# Editing a minibinder against an Asgard PD-(D/E)XK protein

The target is a PD-(D/E)XK endonuclease-like domain-containing protein from the Asgard group.

Target sequence: MANTSDDIVRRDYQHGRVAYAFQWNRFNHQELGNETGDLASLWAHLSTIHSGKIPENLFSDPFFTRASRLRLITMSNAKKVGFRKQLMRSGSIIKKVDDDLVEKIRDYHRTRNDHSYSADHGILKDFLYHDLQTIAIEVPVWSERYKVTGHVDLVRYVDGHIQVCDYKPGSLETTQRRFIDSLPQVSAYGEMMAHHLANTLRSAFEAPLLPKIMCCIFDTHSSWHFGAELFVQLCETGYLEEIKSAHSL

Starting binder: SREEERIFERMLRELERELAEARSDEEMLEIFISFLQRHKEEIGDNYKEYLKEFSKALFRALRDRRRR

Structure prediction before any mutation:
């Protein structure tokens, strides 16, 4: 399905030393919009981002941490493997090898004969323009509760859920530890997104239902899926390295 | 219940009328949020189901404004 350039909107942000280009495919969003009320909440939230009405000061606040800097507590590689297996057995994480997302990223690289770090912007933009399930890219997220900020690579709607996705370039062998080490970052994206969507309805409902947000970390070999609630679980079970600020204690 | 269905249908017709008069996508969103705020007590514990149905009306209106 082709969409027009008028349906893809953009807002540039300078957050710290990094320039981000929020982009939103409103045609895809509208075509998906009948599936759940959460997509209306997402429309409202993305509209706020597009208009620039977000708390940009948090992205440079020294008391906030970027999601990409979140870490698990120090563990041996054997303990990390055991932890991953435990999460898989409980159903908290699911590995997929036959995922359309993985096939699309393989096709991107195949048609270009090469892969480099500089192609990351082209990769996300390719999804936005050609994947009907991709709604937005480089989406700012923040949490005053956890003192965390971030930028989500891809926001998609897949299998009945809004999905926050993070692409990790590299081979399967180098990404096994990277997957486990990426759990805090990407689960935080999901938790923050869930709260953003719930807060859109706050004035209508005193106790807003927290929408189910799925998280995905993927490379050219596989994708890993989990619910955003994993972030709270990591915090509560002591697996997340303490997020410290002079005022958070 | 039949009473809840009557209330829902009245709310849905109200929303559809207001969205039809919107002059922009931004105004449609304002109308949608204001509508939810006005009816929050009547929506009550049904908000998940009702929000889904009301969102269908929003996205229909958004699509209807798009050029074909």
């Amino acid at each position: 399905m082709a969409n027009t350039s008028d349906d893809i909107v953009r807002r540039d942000y300078q957050h710290g030393r990094v320039a981000y280009a929020f982009q939103w495919n409103r045609f895809n969003h509208q075509e998906l919009g009948n599936e759940t009320g959460d997509l209306a909440s997402l429309w409202a939230h993305l509209s706020t981002i597009h208009s620039g009405k977000i708390p940009e000061n948090l992205f440079s606040d020294p008391f906030f941490t970027r999601a990409s800097r979140l870490r698990l507590i120090t563990m041996s590689n054997a303990k990390k493997v055991g932890f991953r297996k435990q999460l898989m057995r409980s159903g908290s994480i699911i590995k997929k090898v036959d995922d359309d997302l993985v096939e699309k990223i393989r096709d991107y690289h195949r048609t270009r004969n090469d892969h480099s770090y500089s192609a990351d912007h082209g990769i996300l933009k390719d999804f936005l323009y050609h994947d009907l399930q991709t709604i937005a890219i480089e989406v700012p997220v923040w949490s005053e509760r956890y003192k965390v900020t971030g930028h989500v690579d891809l926001v998609r709607y897949v299998d009945g859920h809004i999905q926050v996705c993070d692409y990790k370039p590299g081979s399967l062998e180098t990404t096994q530890r990277r997957f486990i080490d990426s759990l805090p970052q990407v689960s935080a994206y999901g938790e923050m997104m869930a709260h953003h969507l719930a807060n859109t309805l706050r004035s209508a409902f005193e106790a807003p239902l927290l929408p189910k947000i799925m998280c995905c970390i993927f490379d050219t070999h596989s994708s890993w899926h989990f619910g955003a609630e994993l972030f709270v679980q990591l915090c509560e079970t002591g697996y997340l390295e303490e997020i410290k600020s002079a005022h958070s204690l | 219940s039949r009473e809840e269905e009557r209330i829902f249908e009245r709310m849905l017709r109200e929303l559809e009328r207001e969205l039809a008069e919107a002059r922009s996508d931004e105004e449609m969103l304002e109308i949608f949020i204001s509508f939810l705020q006005r009816h929050k007590e009547e929506i009550g514990d049904n908000y998940k189901e009702y929000l889904k149905e009301f969102s269908k009306a929003l996205f229909r209106a958004l699509r209807d404004r798009r050029r074909r």

All structures and binding outcomes here are predictions, with no experimental measurements behind them.

## L58F

Leu58, in binder helix 3, only grazes target Ala40. For the L58F variant, the predicted affinity improves. Phe58 rests against target Trp43, although binder Leu62 loses contact with target Gln30. The larger ring probably reaches an aromatic surface that leucine misses. This variant becomes the current lead.

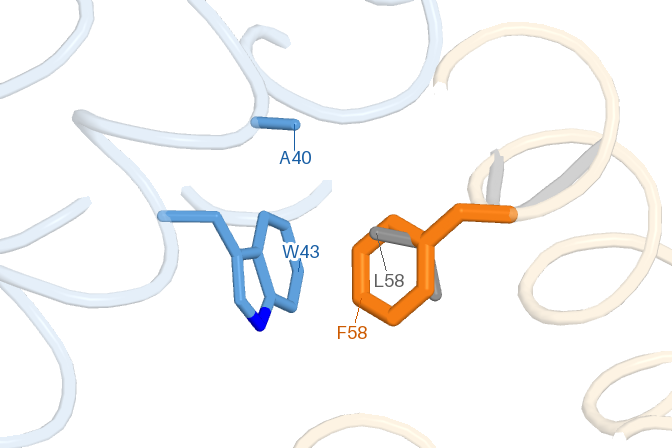
L58F beside target Ala40 and Trp43, with the old side chain gray, the new one orange and target residues blue. Each close-up shows one of several predicted models, with close polar atoms joined by dashes; some don't hold up in repeat predictions, and the text doesn't count them.

## L36G, I43M and Y47Q

In binder helix 2, Leu36 touches target Leu201 and Ile43 touches target Phe205. Tyr47, in helix 3, lies against target Arg202 and Phe205 and hydrogen-bonds to the arginine. With L36G, I43M and Y47Q present, modelled binding appears enhanced.

Gly36 skims target Ala204 and Phe205, Met43 keeps the Phe205 contact, and Gln47 hydrogen-bonds to the backbone of target Glu206. Binder Asp25 and Phe32 now reach target Trp43 and Phe205 respectively, while some helix 3 contacts disappear. Removing bulk at position 36 may let helix 2 settle closer, but this variant cannot separate the edits. All three carry forward.

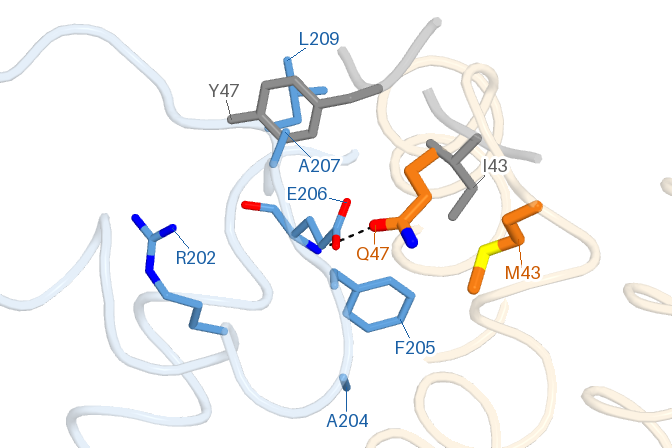
Y47Q and I43M near target Arg202, Phe205 and Glu206.

## G36F, Q47K and K56G

Binder Gly36 sits by target Ala204 and Phe205, Gln47 bonds to the target's Glu206 backbone, and Lys56 touches target Gly37. On introducing G36F, Q47K and K56G, predicted binding suffers badly.

Phe36 finds no stable partner, Lys47 trades the hydrogen bond for contact with target Phe205, and Gly56 just brushes target Asn34. Binder Asp25 loses target Trp43, and binder Phe32 and Met43 lose Phe205. Bulk at position 36 may push helix 2 away, though the other edits could contribute. The current lead stays.

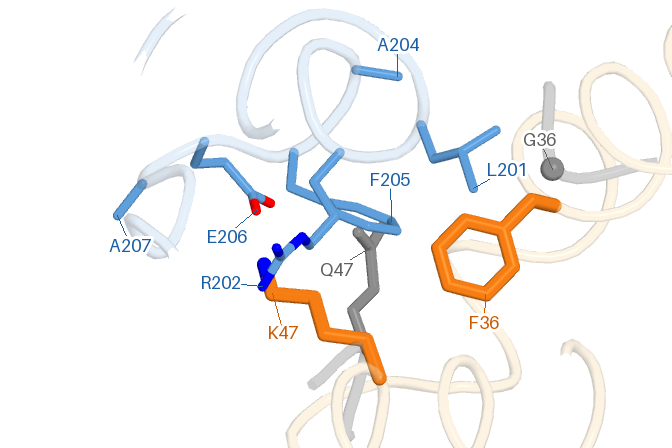
Q47K and G36F near target Ala204, Phe205 and Glu206.

## K48R

Lys48, in binder helix 3, has no lasting contact with the target. Carrying K48R, the binder is predicted to bind about as before. Arg48 reaches target Leu209, but this apparently peripheral contact adds little, and the edit is not kept.

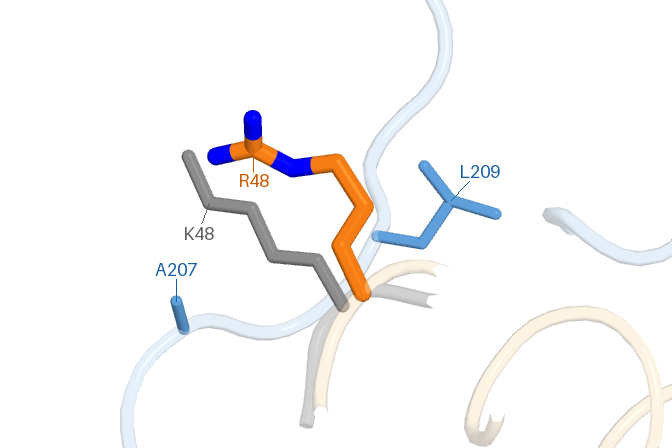
K48R beside target Ala207 and Leu209.

## F59N

Phe59, in binder helix 3, nestles among target His29, Gln30, Gly33, Asn34, Leu39, Ala40 and Trp43. For the F59N variant, the computed affinity declines sharply.

Asn59 contacts only target Gly33, hydrogen-bonding to its backbone. Binder Lys52 and Lys56 lose target Gly37, and binder Arg63 loses its salt bridge to target Glu31. A small polar amide probably cannot replace the surface buried by the ring. Phe59 stays.

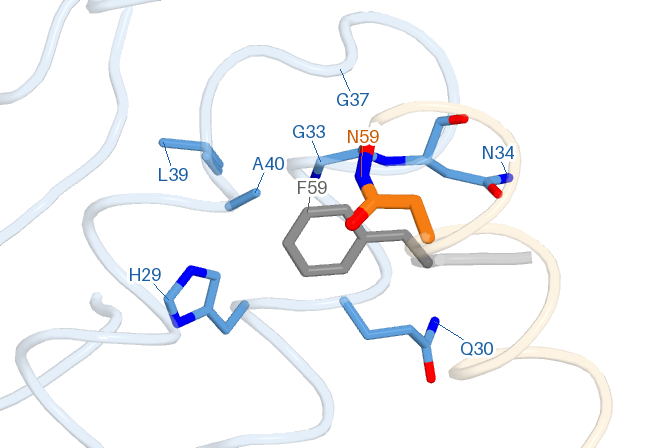
F59N among target His29, Gln30, Gly33, Leu39 and Ala40.

## F32R

Phe32, in binder helix 2, lies against target Ala40 and Phe205. In the presence of F32R, predicted binding appears greatly diminished. No reliable binding arrangement emerges, so the arginine's contacts cannot be assigned. Burying a charge on this nonpolar patch is the likely problem. The edit is dropped.

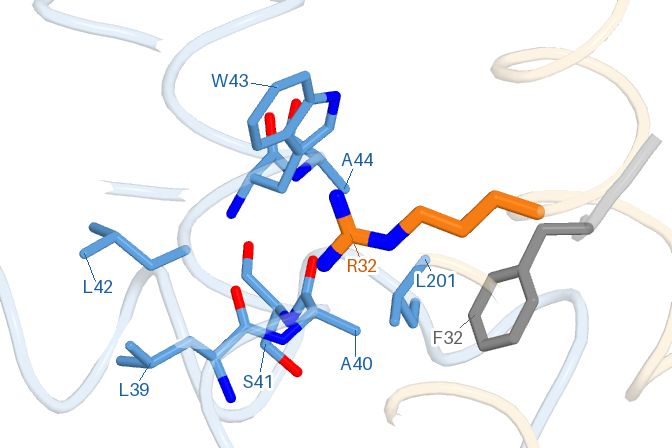
F32R, overlaid on the earlier design's pose, near target Ala40, Trp43 and Leu201.

## G36M

Binder Gly36 makes only glancing contact with target Ala204 and Phe205. As for G36M, modelled binding suffers heavily.

Met36 touches the same residues just as lightly. Meanwhile binder Asp25 loses target Trp43, Phe32 loses target Phe205, and Gln37 loses a hydrogen bond to target Ser203. The Asp25 and Phe32 contacts appeared with glycine and also vanished in the Phe36 variant, which suggests that a large side chain here props helix 2 off the target. Gly36 stays.

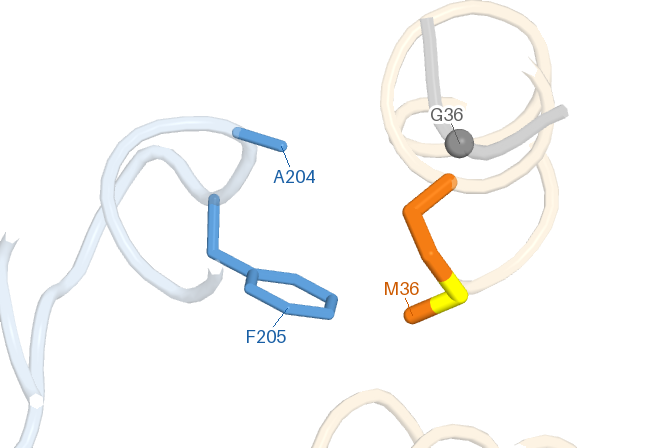
G36M beside target Ala204 and Phe205.

## Q47Y

Binder Gln47 hydrogen-bonds to the backbone of target Glu206, and Q47Y restores the starting residue. With this edit, the binder is expected to bind much as before.

Tyr47 leans on target Ala207, and binder Lys40 gains a hydrogen bond to the backbone of target Arg202. These may offset the lost bond. The result also suggests that Y47Q was not the main source of the earlier combined gain. The current lead keeps Gln47.

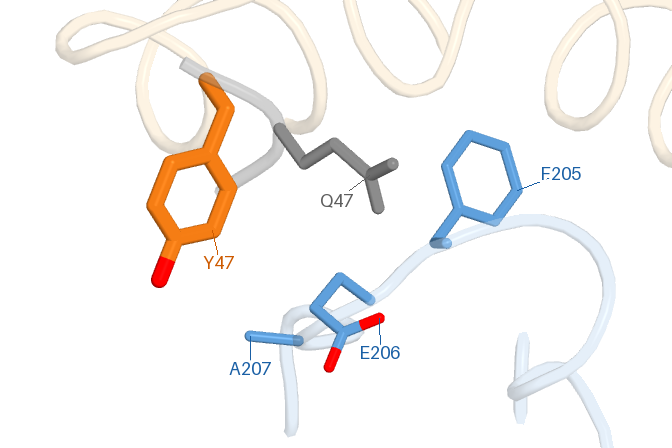
Q47Y beside target Phe205, Glu206 and Ala207.

## E26R

Glu26, in binder helix 2, forms a salt bridge with the target's Arg26. For the E26R variant, the predicted affinity falls steeply.

The new arginine holds no steady contact, and the binder shifts on the target. Binder Asp25 loses target Trp43, while binder Gln37 and Ser55 lose their hydrogen bonds. Replacing an attractive charge pair with a repulsive one probably unseats the binder. Glu26 stays.

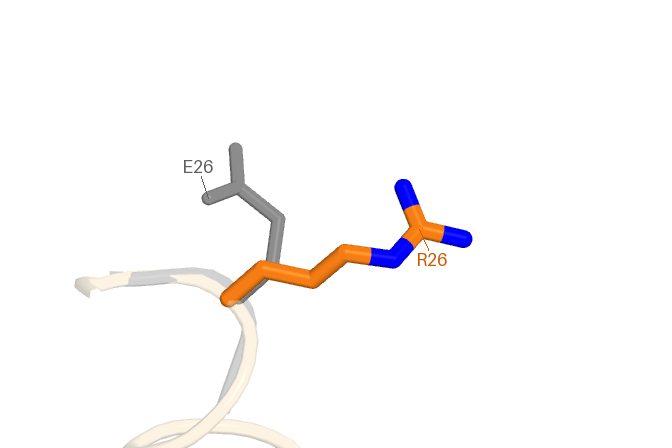
E26R with the old binder overlaid on the new pose and no target residue close enough to draw.

## L51F

Leu51, in binder helix 3, touches target Phe205 and Pro208. In the presence of L51F, computed binding appears enhanced.

Phe51 keeps both partners and adds target Ala40, Leu201 and Leu209. Binder Lys40 gains a hydrogen bond to the target's Arg202 backbone, while binder Gln37 and Ser55 give up hydrogen bonds. Filling this hydrophobic hollow more completely seems to outweigh those losses. L51F joins the current lead.

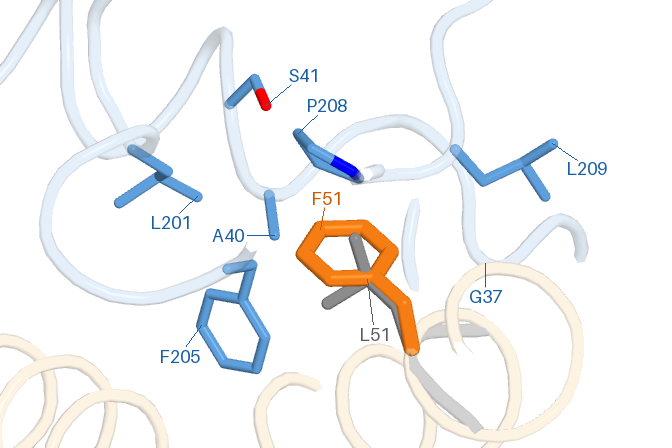
L51F among target Ala40, Leu201, Phe205, Pro208 and Leu209.

## I33K, Q47I and F51V

Ile33, in binder helix 2, touches target Leu201, Gln47 engages target Glu206 and Ala207, and Phe51 fills the hollow. Bearing I33K, Q47I and F51V, the binder is predicted to bind far less readily.

Lys33 lies along target Leu201 and Ala204, Ile47 cannot make glutamine's hydrogen bond, and Val51 retains only target Phe205. Binder Lys40 also loses its bond to target Arg202. An underfilled hollow and a charge beside nonpolar residues are both plausible causes, but neither is isolated. None of these edits is kept.

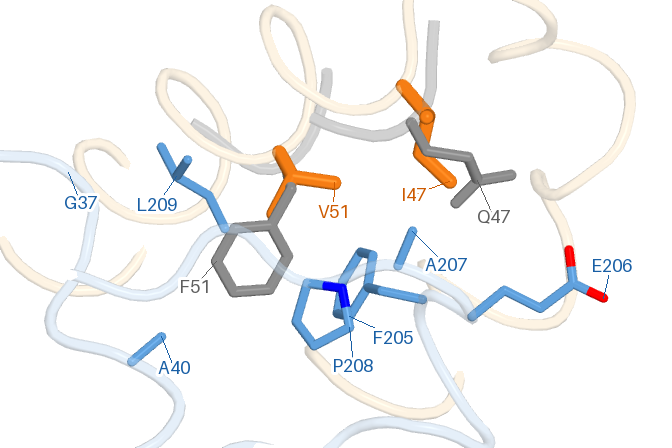
F51V and Q47I near target Ala40, Phe205, Glu206 and Pro208.

## E21R

Glu21, in binder helix 1, makes no persistent target contact. For the E21R variant, the modelled affinity holds roughly steady. Arg21 is equally unengaged, so the charge reversal probably lies too far from the interface to matter. The current lead is unchanged.

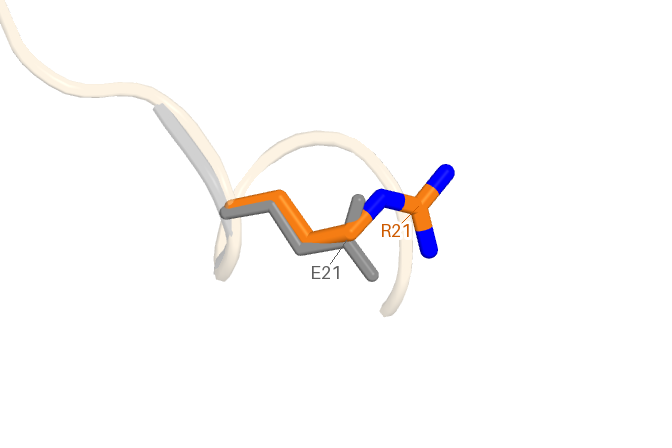
E21R, with no target residue near enough to be shown.

## F51R

Binder Phe51 contacts target Ala40, Leu201, Phe205, Pro208 and Leu209. With F51R in place, predicted binding appears diminished.

Arg51 still lies against target Phe205, Pro208 and Leu209 and hydrogen-bonds to target Ser41, but it misses Ala40 and Leu201. Its long chain may stand in for part of the ring, while the hydrogen bonds gained here and elsewhere apparently fail to cover the rest. Phe51 stays.

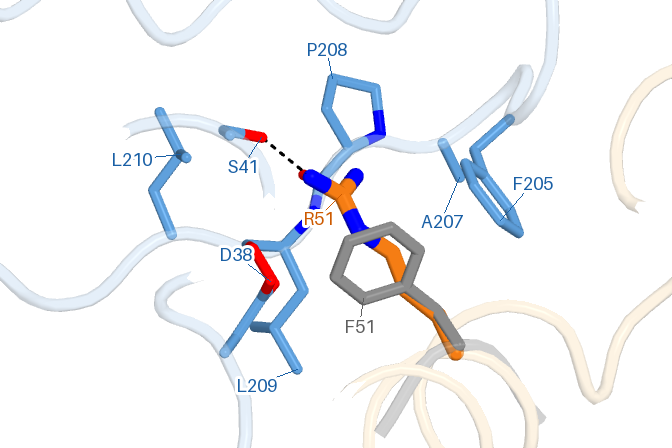
F51R beside target Ser41, Phe205, Pro208 and Leu209.

## Q37K

Gln37, in binder helix 2, rests on target Ala204. In the case of Q37K, computed binding is essentially unaffected. Lys37 touches target Ser203 and Ala204, so either long polar side chain seems to serve. The edit is not carried forward.

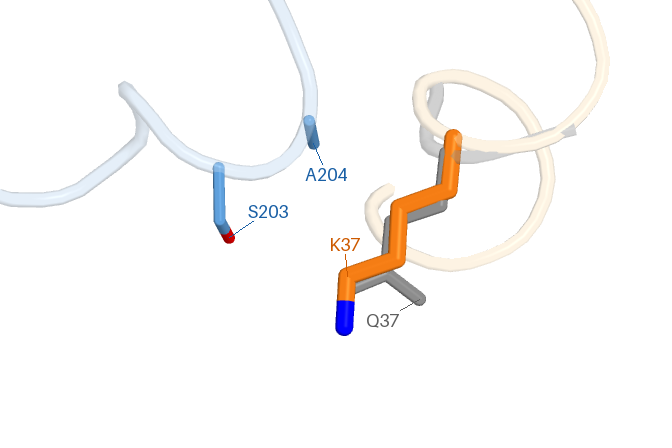
Q37K beside target Ser203 and Ala204.

## F59R

Binder Phe59 occupies the pocket that includes target His29, Gly33, Leu39 and Trp43. Given F59R, the binder is expected to bind much less readily. The complex no longer takes a trustworthy pose. Together with F59N, this suggests that the pocket needs nonpolar bulk, which a long charged side chain does not supply. The edit is dropped.

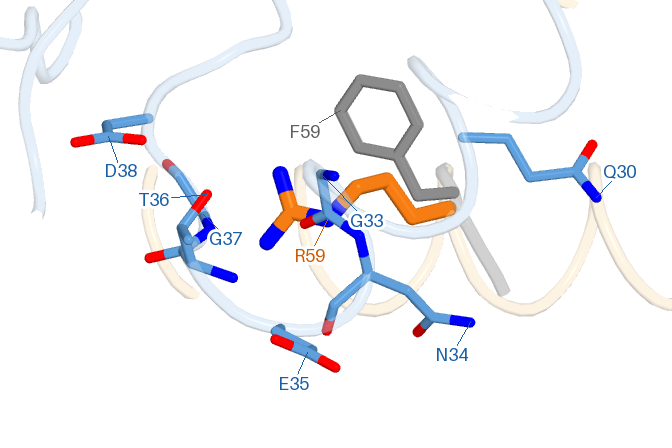
F59R, overlaid on the earlier design's pose, near target Gln30, Gly33 and Asn34.

## F51K

Binder Phe51 spans the hollow from target Ala40 and Leu201 to the loop carrying Phe205, Pro208 and Leu209. For the F51K variant, the predicted affinity declines.

Lys51 abandons that packing and hydrogen-bonds to the backbone of target Glu206 and Ala207. As with arginine, polar bonds seem a poor trade for a filled hydrophobic site. The current lead keeps Phe51.

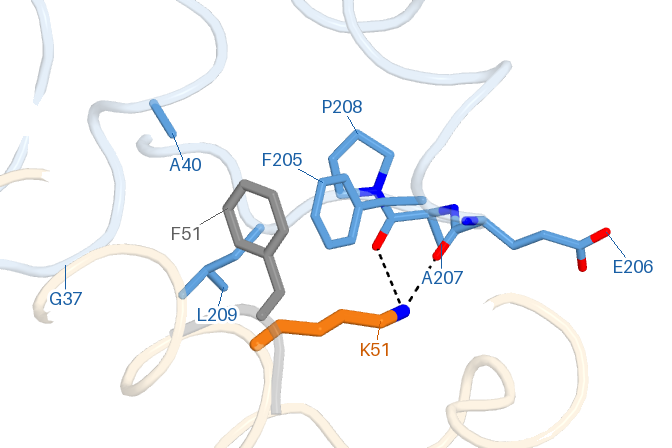
F51K near target Phe205, Glu206, Ala207 and Pro208.

## K48W, F58V and R63D

Along binder helix 3, Lys48 touches target Ala207 and Phe58 touches target Trp43. Binder Arg63 lies against target Gln30 and Asn34 and forms a salt bridge with target Glu31. In the presence of K48W, F58V and R63D, modelled binding appears severely diminished.

The binder cannot be placed with confidence, so no contacts explain the result. Valine may fall short of Trp43, aspartate may repel Glu31, and tryptophan may crowd the target loop, but their shares are unknown. The current lead stands.

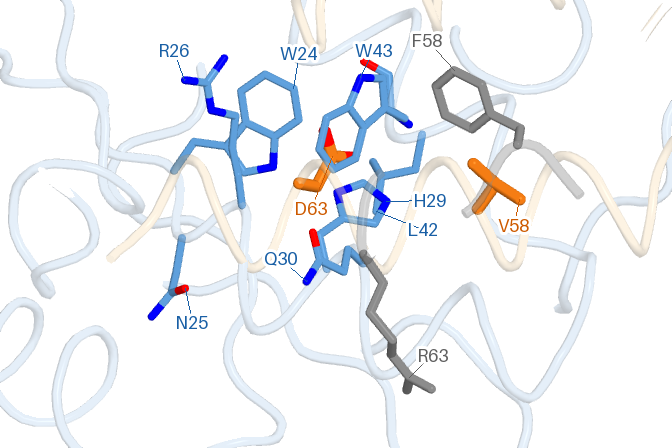
R63D and F58V, overlaid on the earlier design's pose, near target Arg26, Gln30 and Trp43.

## The final design

The best design carries L58F, L36G, I43M, Y47Q and L51F. It is predicted to bind far better than the start, with a confidently modelled interface.

Final binder: SREEERIFERMLRELERELAEARSDEEMLEIFISFGQRHKEEMGDNQKEYFKEFSKAFFRALRDRRRR

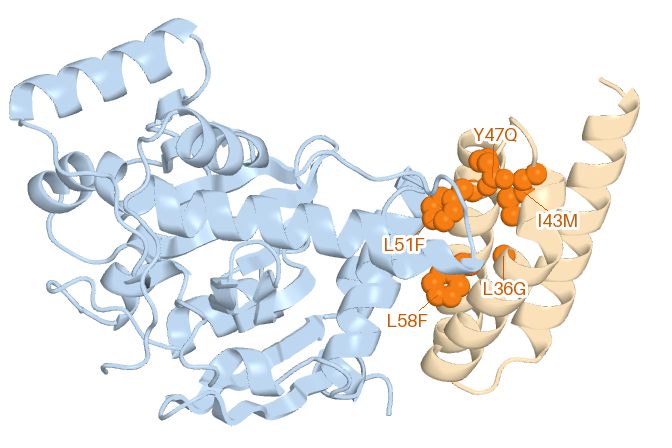
The final complex, with the target pale blue, the binder pale orange and side chains that differ from the start as orange spheres.

## What this target wants

The predictions favor an aromatic core on binder helices 2 and 3. Phe59 fills the pocket by target Gly33, Leu39 and Trp43, and Phe58 adds cover on that tryptophan. Phe32 and Phe51 bridge target Ala40 and Phe205, with Phe51 extending to target Leu201, Pro208 and Leu209. Phenylalanine is favored over leucine at binder positions 51 and 58. The polar or charged replacements tried are very costly at 32 and 59 and plainly unfavorable at 51, even where they form hydrogen bonds.

Around that core, the predictions favor glycine at binder position 36, where bulk appears to loosen helix 2, and an acidic residue at 26 facing target Arg26. Binder Arg63 pairs with target Glu31, though its contribution is not tested alone. There is more freedom at binder positions 21, 37, 47 and 48, where the single edits tried change little. The things to avoid are charge in the aromatic core, a large side chain at 36, and a positive residue at 26.